# A helical minibinder against a Reichenbachiella cytochrome c

The target, cytochrome c from Reichenbachiella: MKNLVKNSSFIICLGLFILSCSENRKEEIKLQQYTYQGSELYKAHCTNCHQADGSGLGKLIPPIDSTYLSTNLTQVICGIKYGLTGAMTIQNIHFDKDMPGNTRLTALEIAEIVTYIDQKWGKRRGIIRPKVVSKALRDCQ

The starting binder, a 77-residue minibinder: SIEEAEREAERLRRKQQRGFRELKRLERRPSRSEEIREAIEEIYRRLAKLLDRWYKVQRELQRLQNEEDRRRRRRRQ

A model of the two together, with the target as the first chain:
């Protein structure tokens, strides 16, 4: 009984903690949905070249690279939609094969792909939203 | 046609996958003789040619799809 006042403070703090967990759960579920859909899209459109493990193929097809993704997100988004041409350097290896695009992919589908890629091989920055993708796509054209 | 380009893309995809599997099998060997290294380089050369053709087919498929989408929009108007 001597610590009853302290127990009341503990109960209040526990209640605030539970409310915070509920908001994190909703965001986590949405991230899982994006990541799952992105994994299916990656399998359908990307695995043929970049492989299931993202390793690419020696000097021909670059690996999915965390640093490149984090510093070139707009270029990645544009490349998925419209393709990438020209030489690039990833992990100190020169690559000069072009990457085809897929113009039937929607902004939502591209957001799901890049969210999956970022979660699996990137900085895991959370959901890359369709609005972010739509903005990036306007800068491609 | 779109169907023709899709069939060609699938044919190239299957050839690419066979080449990727063979390459991975050879690269998993604990040591590499000169014969193995030469076989690996030959597979890389073949895959480079397949990727060039793949890119061209994908570009043509994209062009045809965009043209069809434009025609469909006109017919609905």
């Amino acid at each position: 009984m001597k610590n009853l006042v302290k127990n009341s403070s503990f109960i209040i703090c526990l209640g605030l903690f539970i409310l915070s967990c509920s908001e994190n759960r909703k965001e986590e579920i949405k991230l899982q949905q994006y990541t799952y859909q992105g994994s299916e899209l990656y399998k359908a459109h990307c695995t043929n070249c970049h492989q299931a493990d993202g390793s690419g193929l020696g000097k021909l097809i670059p690996p999915i690279d965390s640093t490149y993704l984090s510093t070139n997100l707009t270029q990645v988004i544009c490349g998925i939609k419209y393709g990438l041409t020209g030489a690039m350097t990833i992990q100190n290896i020169h690559f000069d094969k072009d990457m085809p695009g897929n113009t039937r992919l929607t902004a939502l589908e591209i957001a799901e792909i890049v969210t999956y890629i970022d979660q699996k091989w990137g900085k895991r920055r959370g959901i890359i939203r369709p609005k972010v993708v739509s903005k990036a796509l306007r800068d491609c054209q | 046609s779109i169907e023709e380009a899709e069939r060609e893309a699938e044919r190239l995809r299957r050839k690419q996958q066979r080449g990727f599997r063979e390459l991975k099998r050879l690269e998993r060997r604990p040591s590499r003789s000169e014969e193995i290294r030469e076989a690996i380089e030959e597979i890389y050369r073949r895959l480079a040619k397949l990727l060039d053709r793949w890119y061209k087919v994908q570009r043509e498929l994209q062009r045809l799809q965009n043209e069809e989408d434009r025609r469909r929009r006109r017919r609905r108007q």

The target site combines helical residues around N48 with loop residues from Q51 to I61 and from K97 to R104. The binder's first helix meets target N48, Q51 and L57. Its second runs past target L60, I61 and P100 and forms salt bridges with target K59, K97 and R104.

All structures here are predicted, and every binding outcome is computed from them rather than measured. Each mutant is made from the current lead, initially the starting binder, and compared with it.

## 1. L47I and Q62N

In the presence of L47I and Q62N, predicted binding appears diminished. Both lie in the binder's second helix. L47 only grazes target L57 and L60, whereas isoleucine settles against L57. The shorter amide at 62 exchanges contact with target T103 for a hydrogen bond to the target G101 backbone. The new contacts do not explain the decline, and neither change is kept.

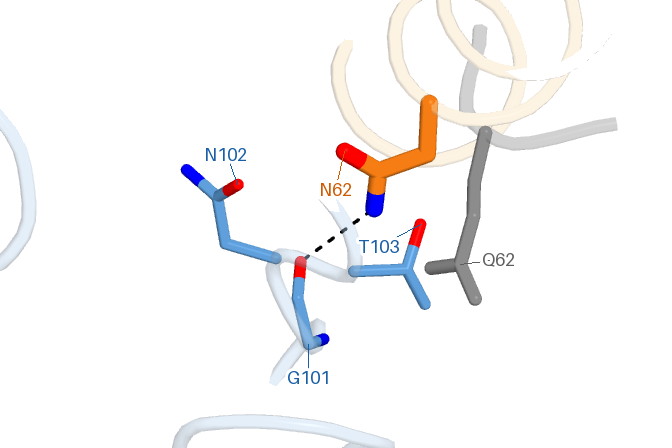
Close-up of Q62N, with the old side chain gray, the new one orange, and target G101, N102 and T103 blue. Each close-up shows one of several predicted models, with close polar atoms joined by dashes; some don't hold up in repeat predictions, and the text doesn't count them.

## 2. R59Y

Consider R59Y, which tends to worsen modelled binding. Neither side chain at this second-helix position makes lasting contact with the target, yet the salt bridge from binder E68 to target R104 disappears. Any effect is probably indirect. The lead keeps R59.

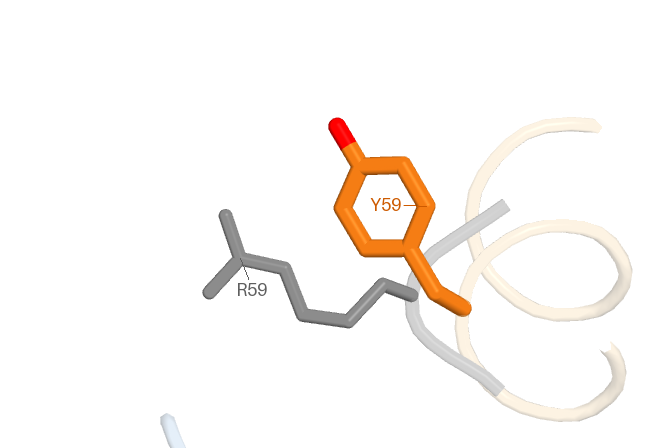
Close-up of R59Y, with no target residue near enough to be drawn.

## 3. A48L and Y55F

What the A48L and Y55F mutant does to predicted binding is reduce it sharply. In the second helix, A48 just brushes target L60 and K97, while the larger leucine presses against L60. Without its hydroxyl, the ring at 55 retains target D98 and P100 but loses M99. Either crowding or the missing hydroxyl could be responsible, and the pair is discarded.

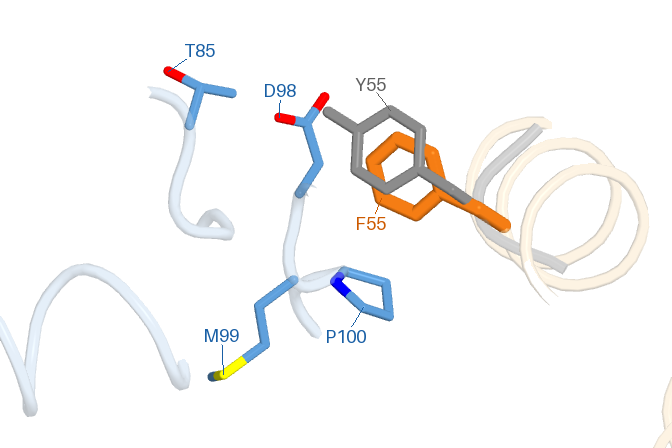
Close-up of Y55F with target T85, D98, M99 and P100.

## 4. L51R

With L51R present, computed binding appears weaker. Binder L51, in the second helix, rests against the nonpolar target residues L60 and I61. Arginine turns instead to target K97 and hydrogen-bonds to the D98 backbone, while binder Y44 loses target G58. A polar bond seems poor compensation for hydrophobic contact, especially when it brings a positive charge beside a lysine. Leucine stays.

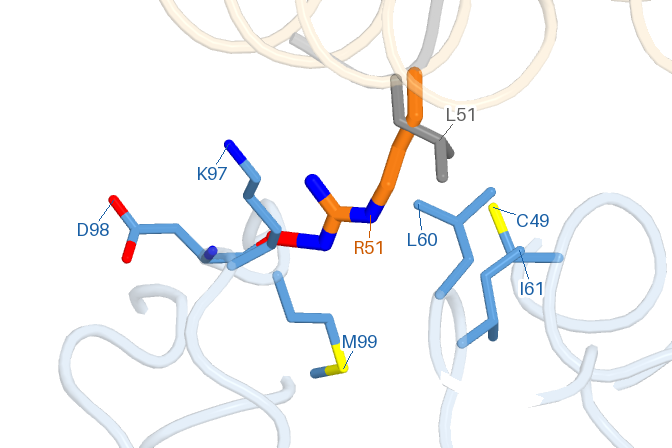
Close-up of L51R with target C49, L60, I61, K97, D98 and M99.

## 5. Q62K

Consider Q62K, which is predicted to worsen binding. Lysine gives up target T103 for a hydrogen bond to the G101 backbone. The distant first helix also rearranges: binder Q17 trades its hydrogen bonds with target N48 for one with Q51, binder L23 leaves target L57, and binder K24 pairs with target D53. The cost may lie in this wider shift or in added positive charge near target R104. The lead is unchanged.

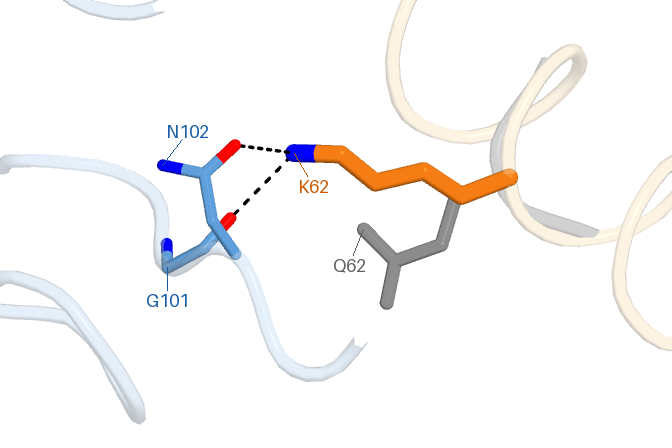
Close-up of Q62K with target G101 and N102, the old binder laid onto the new pose.

## 6. A48P and D69S

Relative to the current lead, A48P with D69S reduces predicted binding. Proline makes fuller contact with target L60 than alanine does, but it generally strains a helix. Farther along the second helix, serine replaces the D69 salt bridge to target R104 with a hydrogen bond, and binder E68 loses its bridge too. Contacts with target M99 and P100 also thin out. Both changes are plausible liabilities, and both are dropped.

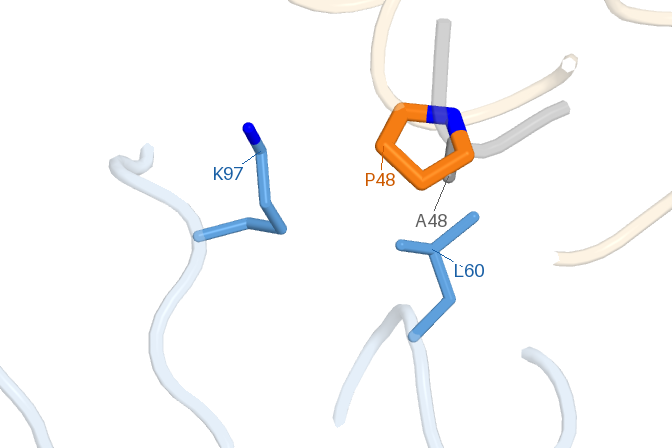
Close-up of A48P with target L60 and K97.

## 7. L23F and Q65S

In the presence of L23F and Q65S, modelled binding appears diminished. The first-helix phenylalanine lies against target L57, as leucine did, and the second-helix serine still touches target R104. However, binder N66 loses its hydrogen bond to target T103, and binder E68 its salt bridge to R104. This loosening may explain the result, though it cannot be traced to either change. Neither is adopted.

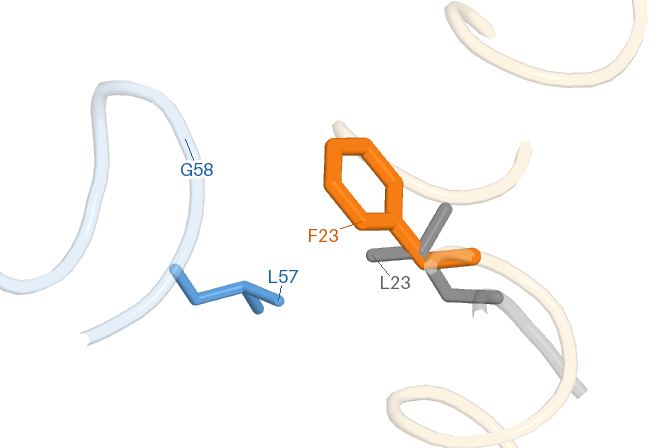
Close-up of L23F with target L57 and G58.

## 8. L23Y and D69S

Consider L23Y with D69S, which tends to worsen predicted binding greatly. Tyrosine preserves the contact with target L57 but adds no new partner. Serine again offers target R104 a hydrogen bond in place of a charge, the binder E68 bridge is lost, and binder Q58 leaves target P100. Both mutants carrying D69S suggest that R104 prefers an acid here, although neither isolates the change. The lead stands.

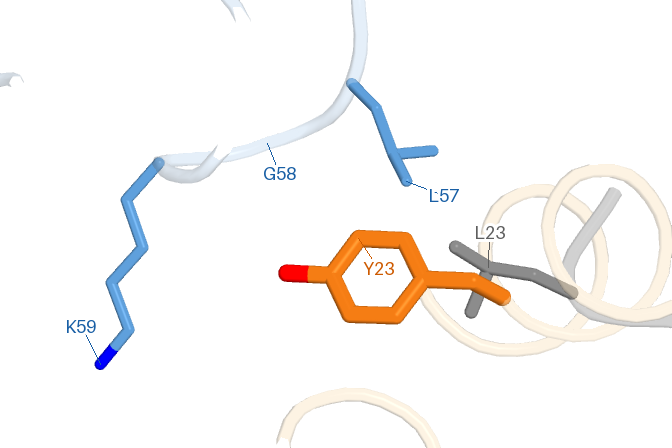
Close-up of L23Y with target L57, G58 and K59.

## 9. Y55I and Q58M

What Y55I and Q58M do to predicted binding is essentially nothing. Isoleucine keeps target D98 but loses M99 and P100, while methionine, a helical turn away, maintains glutamine's contact with P100. Elsewhere, binder L47 and W54 gain target L57 and C49 respectively, as binder L23 loses L57 and binder L51 moves from target L60 toward K97. Gains and losses apparently balance, and the pair is not carried forward.

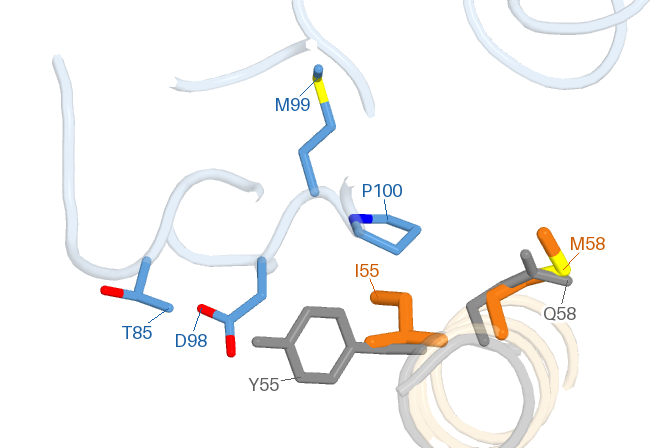
Close-up of Y55I and Q58M with target T85, D98, M99 and P100.

## 10. A48M

With A48M present, computed binding appears greatly diminished. Methionine reaches target L60, but binder Y44 and L51 both lose their hold on that residue. New contacts from binder K24 to target D53 and binder W54 to target C49 do not compensate. This single change suggests that alanine's small size lets its neighbours close around L60, in keeping with the leucine and proline mutants. Alanine stays.

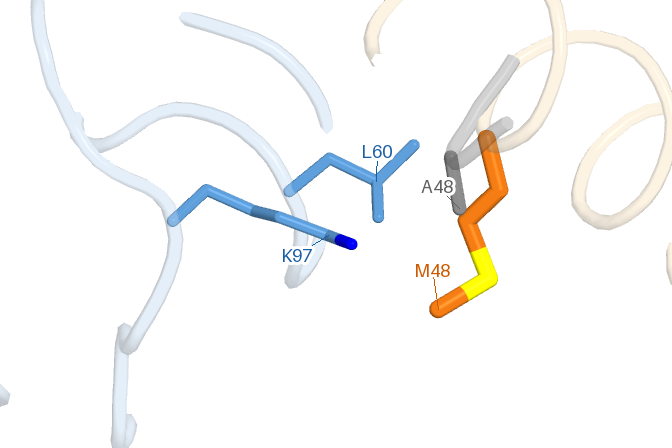
Close-up of A48M with target L60 and K97.

## 11. F20A

Consider F20A, which tends to improve predicted binding. The first-helix phenylalanine rests against target Q51 and L57, which alanine scarcely reaches. With the ring gone, binder K24 forms a salt bridge with target D53, binder Y44 hydrogen-bonds to the target K59 backbone, and binder L51 meets target K97. Binder L23 loses target L57, and binder Y55 loses target D98 and M99. The ring may have been holding the helices out of a better fit. This mutant becomes the current lead.

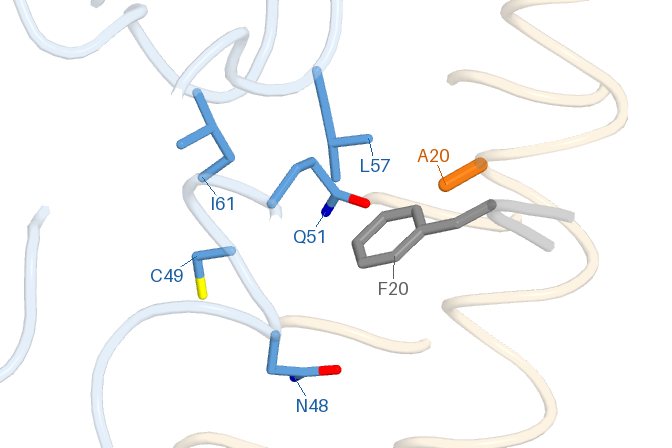
Close-up of F20A with target N48, C49, Q51, L57 and I61.

## 12. R18A

Against the new lead, R18A does essentially nothing to modelled binding. Neither arginine nor alanine engages the target consistently from this first-helix position, so the long charged side chain seems to contribute little. The lead retains R18.

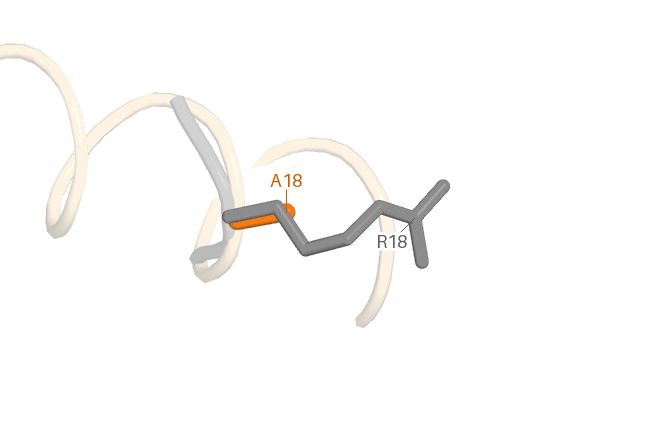
Close-up of R18A, with no target residue within drawing range.

## 13. Q17K and Q62R

In the presence of Q17K and Q62R, predicted binding appears diminished. Binder Q17 hydrogen-bonds to the side chain and backbone of target N48, and lysine keeps neither bond. In this lead, binder Q62 bonds to the target G101 backbone and touches N102 and R104. Arginine bonds to N102 instead and puts its charge beside R104. Binder L51 and Y55 also lose target K97. Lost hydrogen bonds and charge repulsion could each contribute, and the pair is set aside.

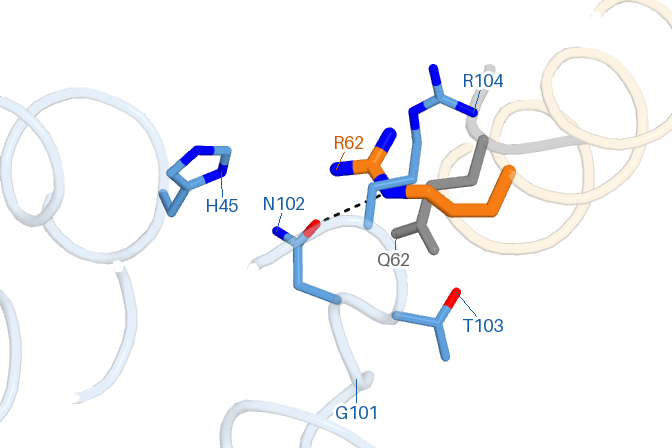
Close-up of Q62R with target H45, G101, N102, T103 and R104.

## 14. Q17M and A48V

Consider Q17M with A48V, which is expected to worsen binding. Methionine lacks glutamine's amide and only skims target N48. Valine, like every other replacement for binder A48, makes more contact with target L60 in a mutant that fares worse. Lost polar bonds and added bulk are both likely costs, so the lead keeps Q17 and A48.

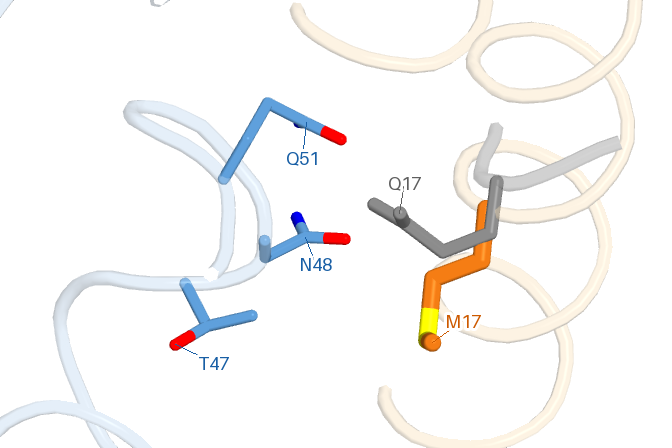
Close-up of Q17M with target T47, N48 and Q51.

## 15. R13H and Q16N

What R13H and Q16N do to predicted binding is improve it. Both first-helix positions face target N48. Histidine adds a hydrogen bond where arginine merely made contact. Asparagine keeps glutamine's bond to the N48 backbone and lies against the residue, though the side-chain bond is lost. Binder Q17 now bonds to target Q51, while binder Q65 loses a backbone hydrogen bond with target R104. Shorter polar side chains may fit N48 more snugly, but the credit belongs to the pair. Both join F20A in the current lead.

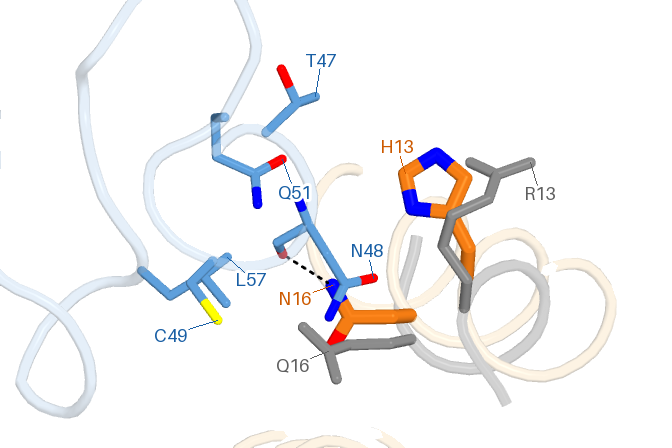
Close-up of Q16N and R13H with target T47, N48, C49, Q51 and L57.

## 16. Q17E and W54Y

With Q17E and W54Y present, modelled binding appears weaker. Glutamate, which cannot donate a hydrogen bond as glutamine does, loses target Q51. In the second helix, tyrosine preserves tryptophan's contact with target N48, using a smaller ring. Every mutant that replaces binder Q17 loses its hydrogen bonding and fares worse, although each carries a second change. The lead is retained.

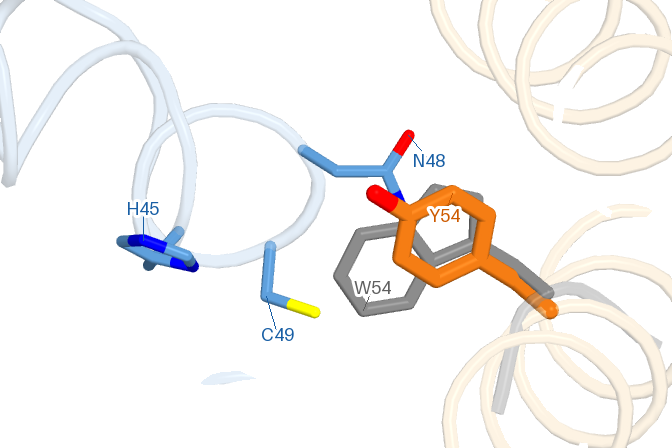
Close-up of W54Y with target H45, N48 and C49.

## 17. R46K and Q62N

Consider R46K with Q62N, which tends to leave predicted binding alone. Second-helix position 46 stays positive and has no regular partner on the target. At 62, asparagine hydrogen-bonds to target N102, which glutamine simply touches, and remains against R104. The shorter amide seems tolerated in this setting, but the pair offers no clear gain and is not kept.

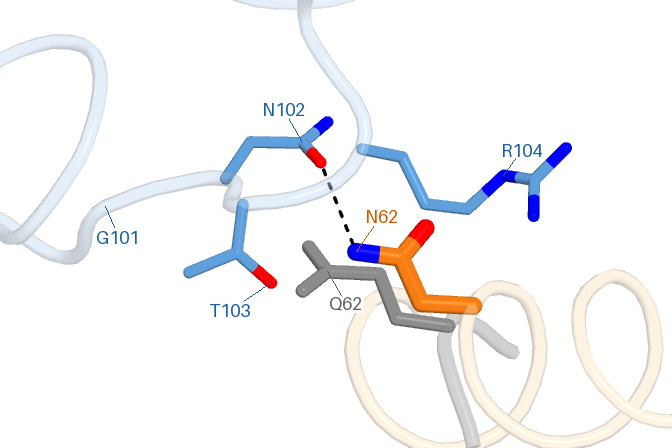
Close-up of Q62N with target G101, N102, T103 and R104.

## 18. Q65F

Relative to the current lead, Q65F does essentially nothing to computed binding. Binder Q65 both lies against target R104 and hydrogen-bonds to it, while phenylalanine keeps only the contact. An aromatic face can interact favorably with arginine, which may offset the missing bond. Glutamine stays.

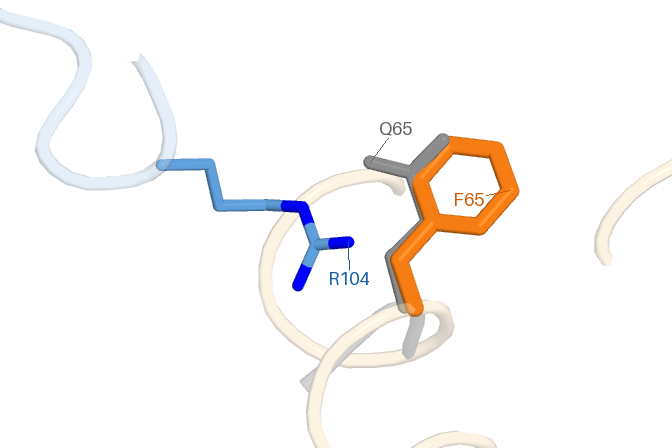
Close-up of Q65F with target R104.

## What this target wants from a binder

The best design carries R13H, Q16N and F20A. It is predicted to bind far better than the starting binder, with a confidently modelled interface.

Its sequence: SIEEAEREAERLHRKNQRGARELKRLERRPSRSEEIREAIEEIYRRLAKLLDRWYKVQRELQRLQNEEDRRRRRRRQ

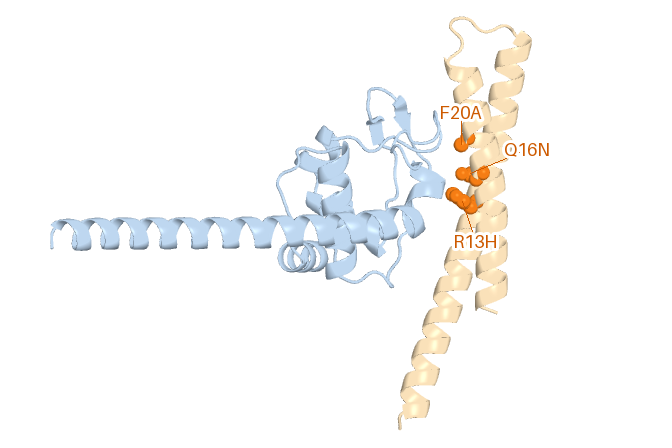
The whole final complex, with the target pale blue, the binder pale orange, and side chains that differ from the start as orange spheres.

On the binder's first helix, the predictions favor compact hydrogen-bonding side chains at 13 and 16 facing target N48, and glutamine at 17 for target Q51. They favor alanine over phenylalanine at 20, in a fit where binder K24 reaches target D53 and S55.

On the second helix, they favor a close-fitting, largely nonpolar middle. Binder Y44 covers target G58 to L60, A48 leaves room beside it, and L51 meets target L57, I61 and K97. Binder W54 lies against target N48, and Y55 against target K97 and P100, though a mutant without Y55 holds level. Acids at binder 52 and 69 pair with target K97 and R104 respectively, and the neutral amides of binder Q62, Q65 and N66 gather around R104, with phenylalanine tolerated at 65.

The clearest things to avoid in these predictions are bulk at binder 48, arginine at 51, lysine at 62 and tyrosine at 59. Paired changes also argue, less firmly, against replacing Q17 or D69 and against aromatic rings at 23. Throughout, a side chain's own contacts seem to matter less than the fit it allows its neighbours.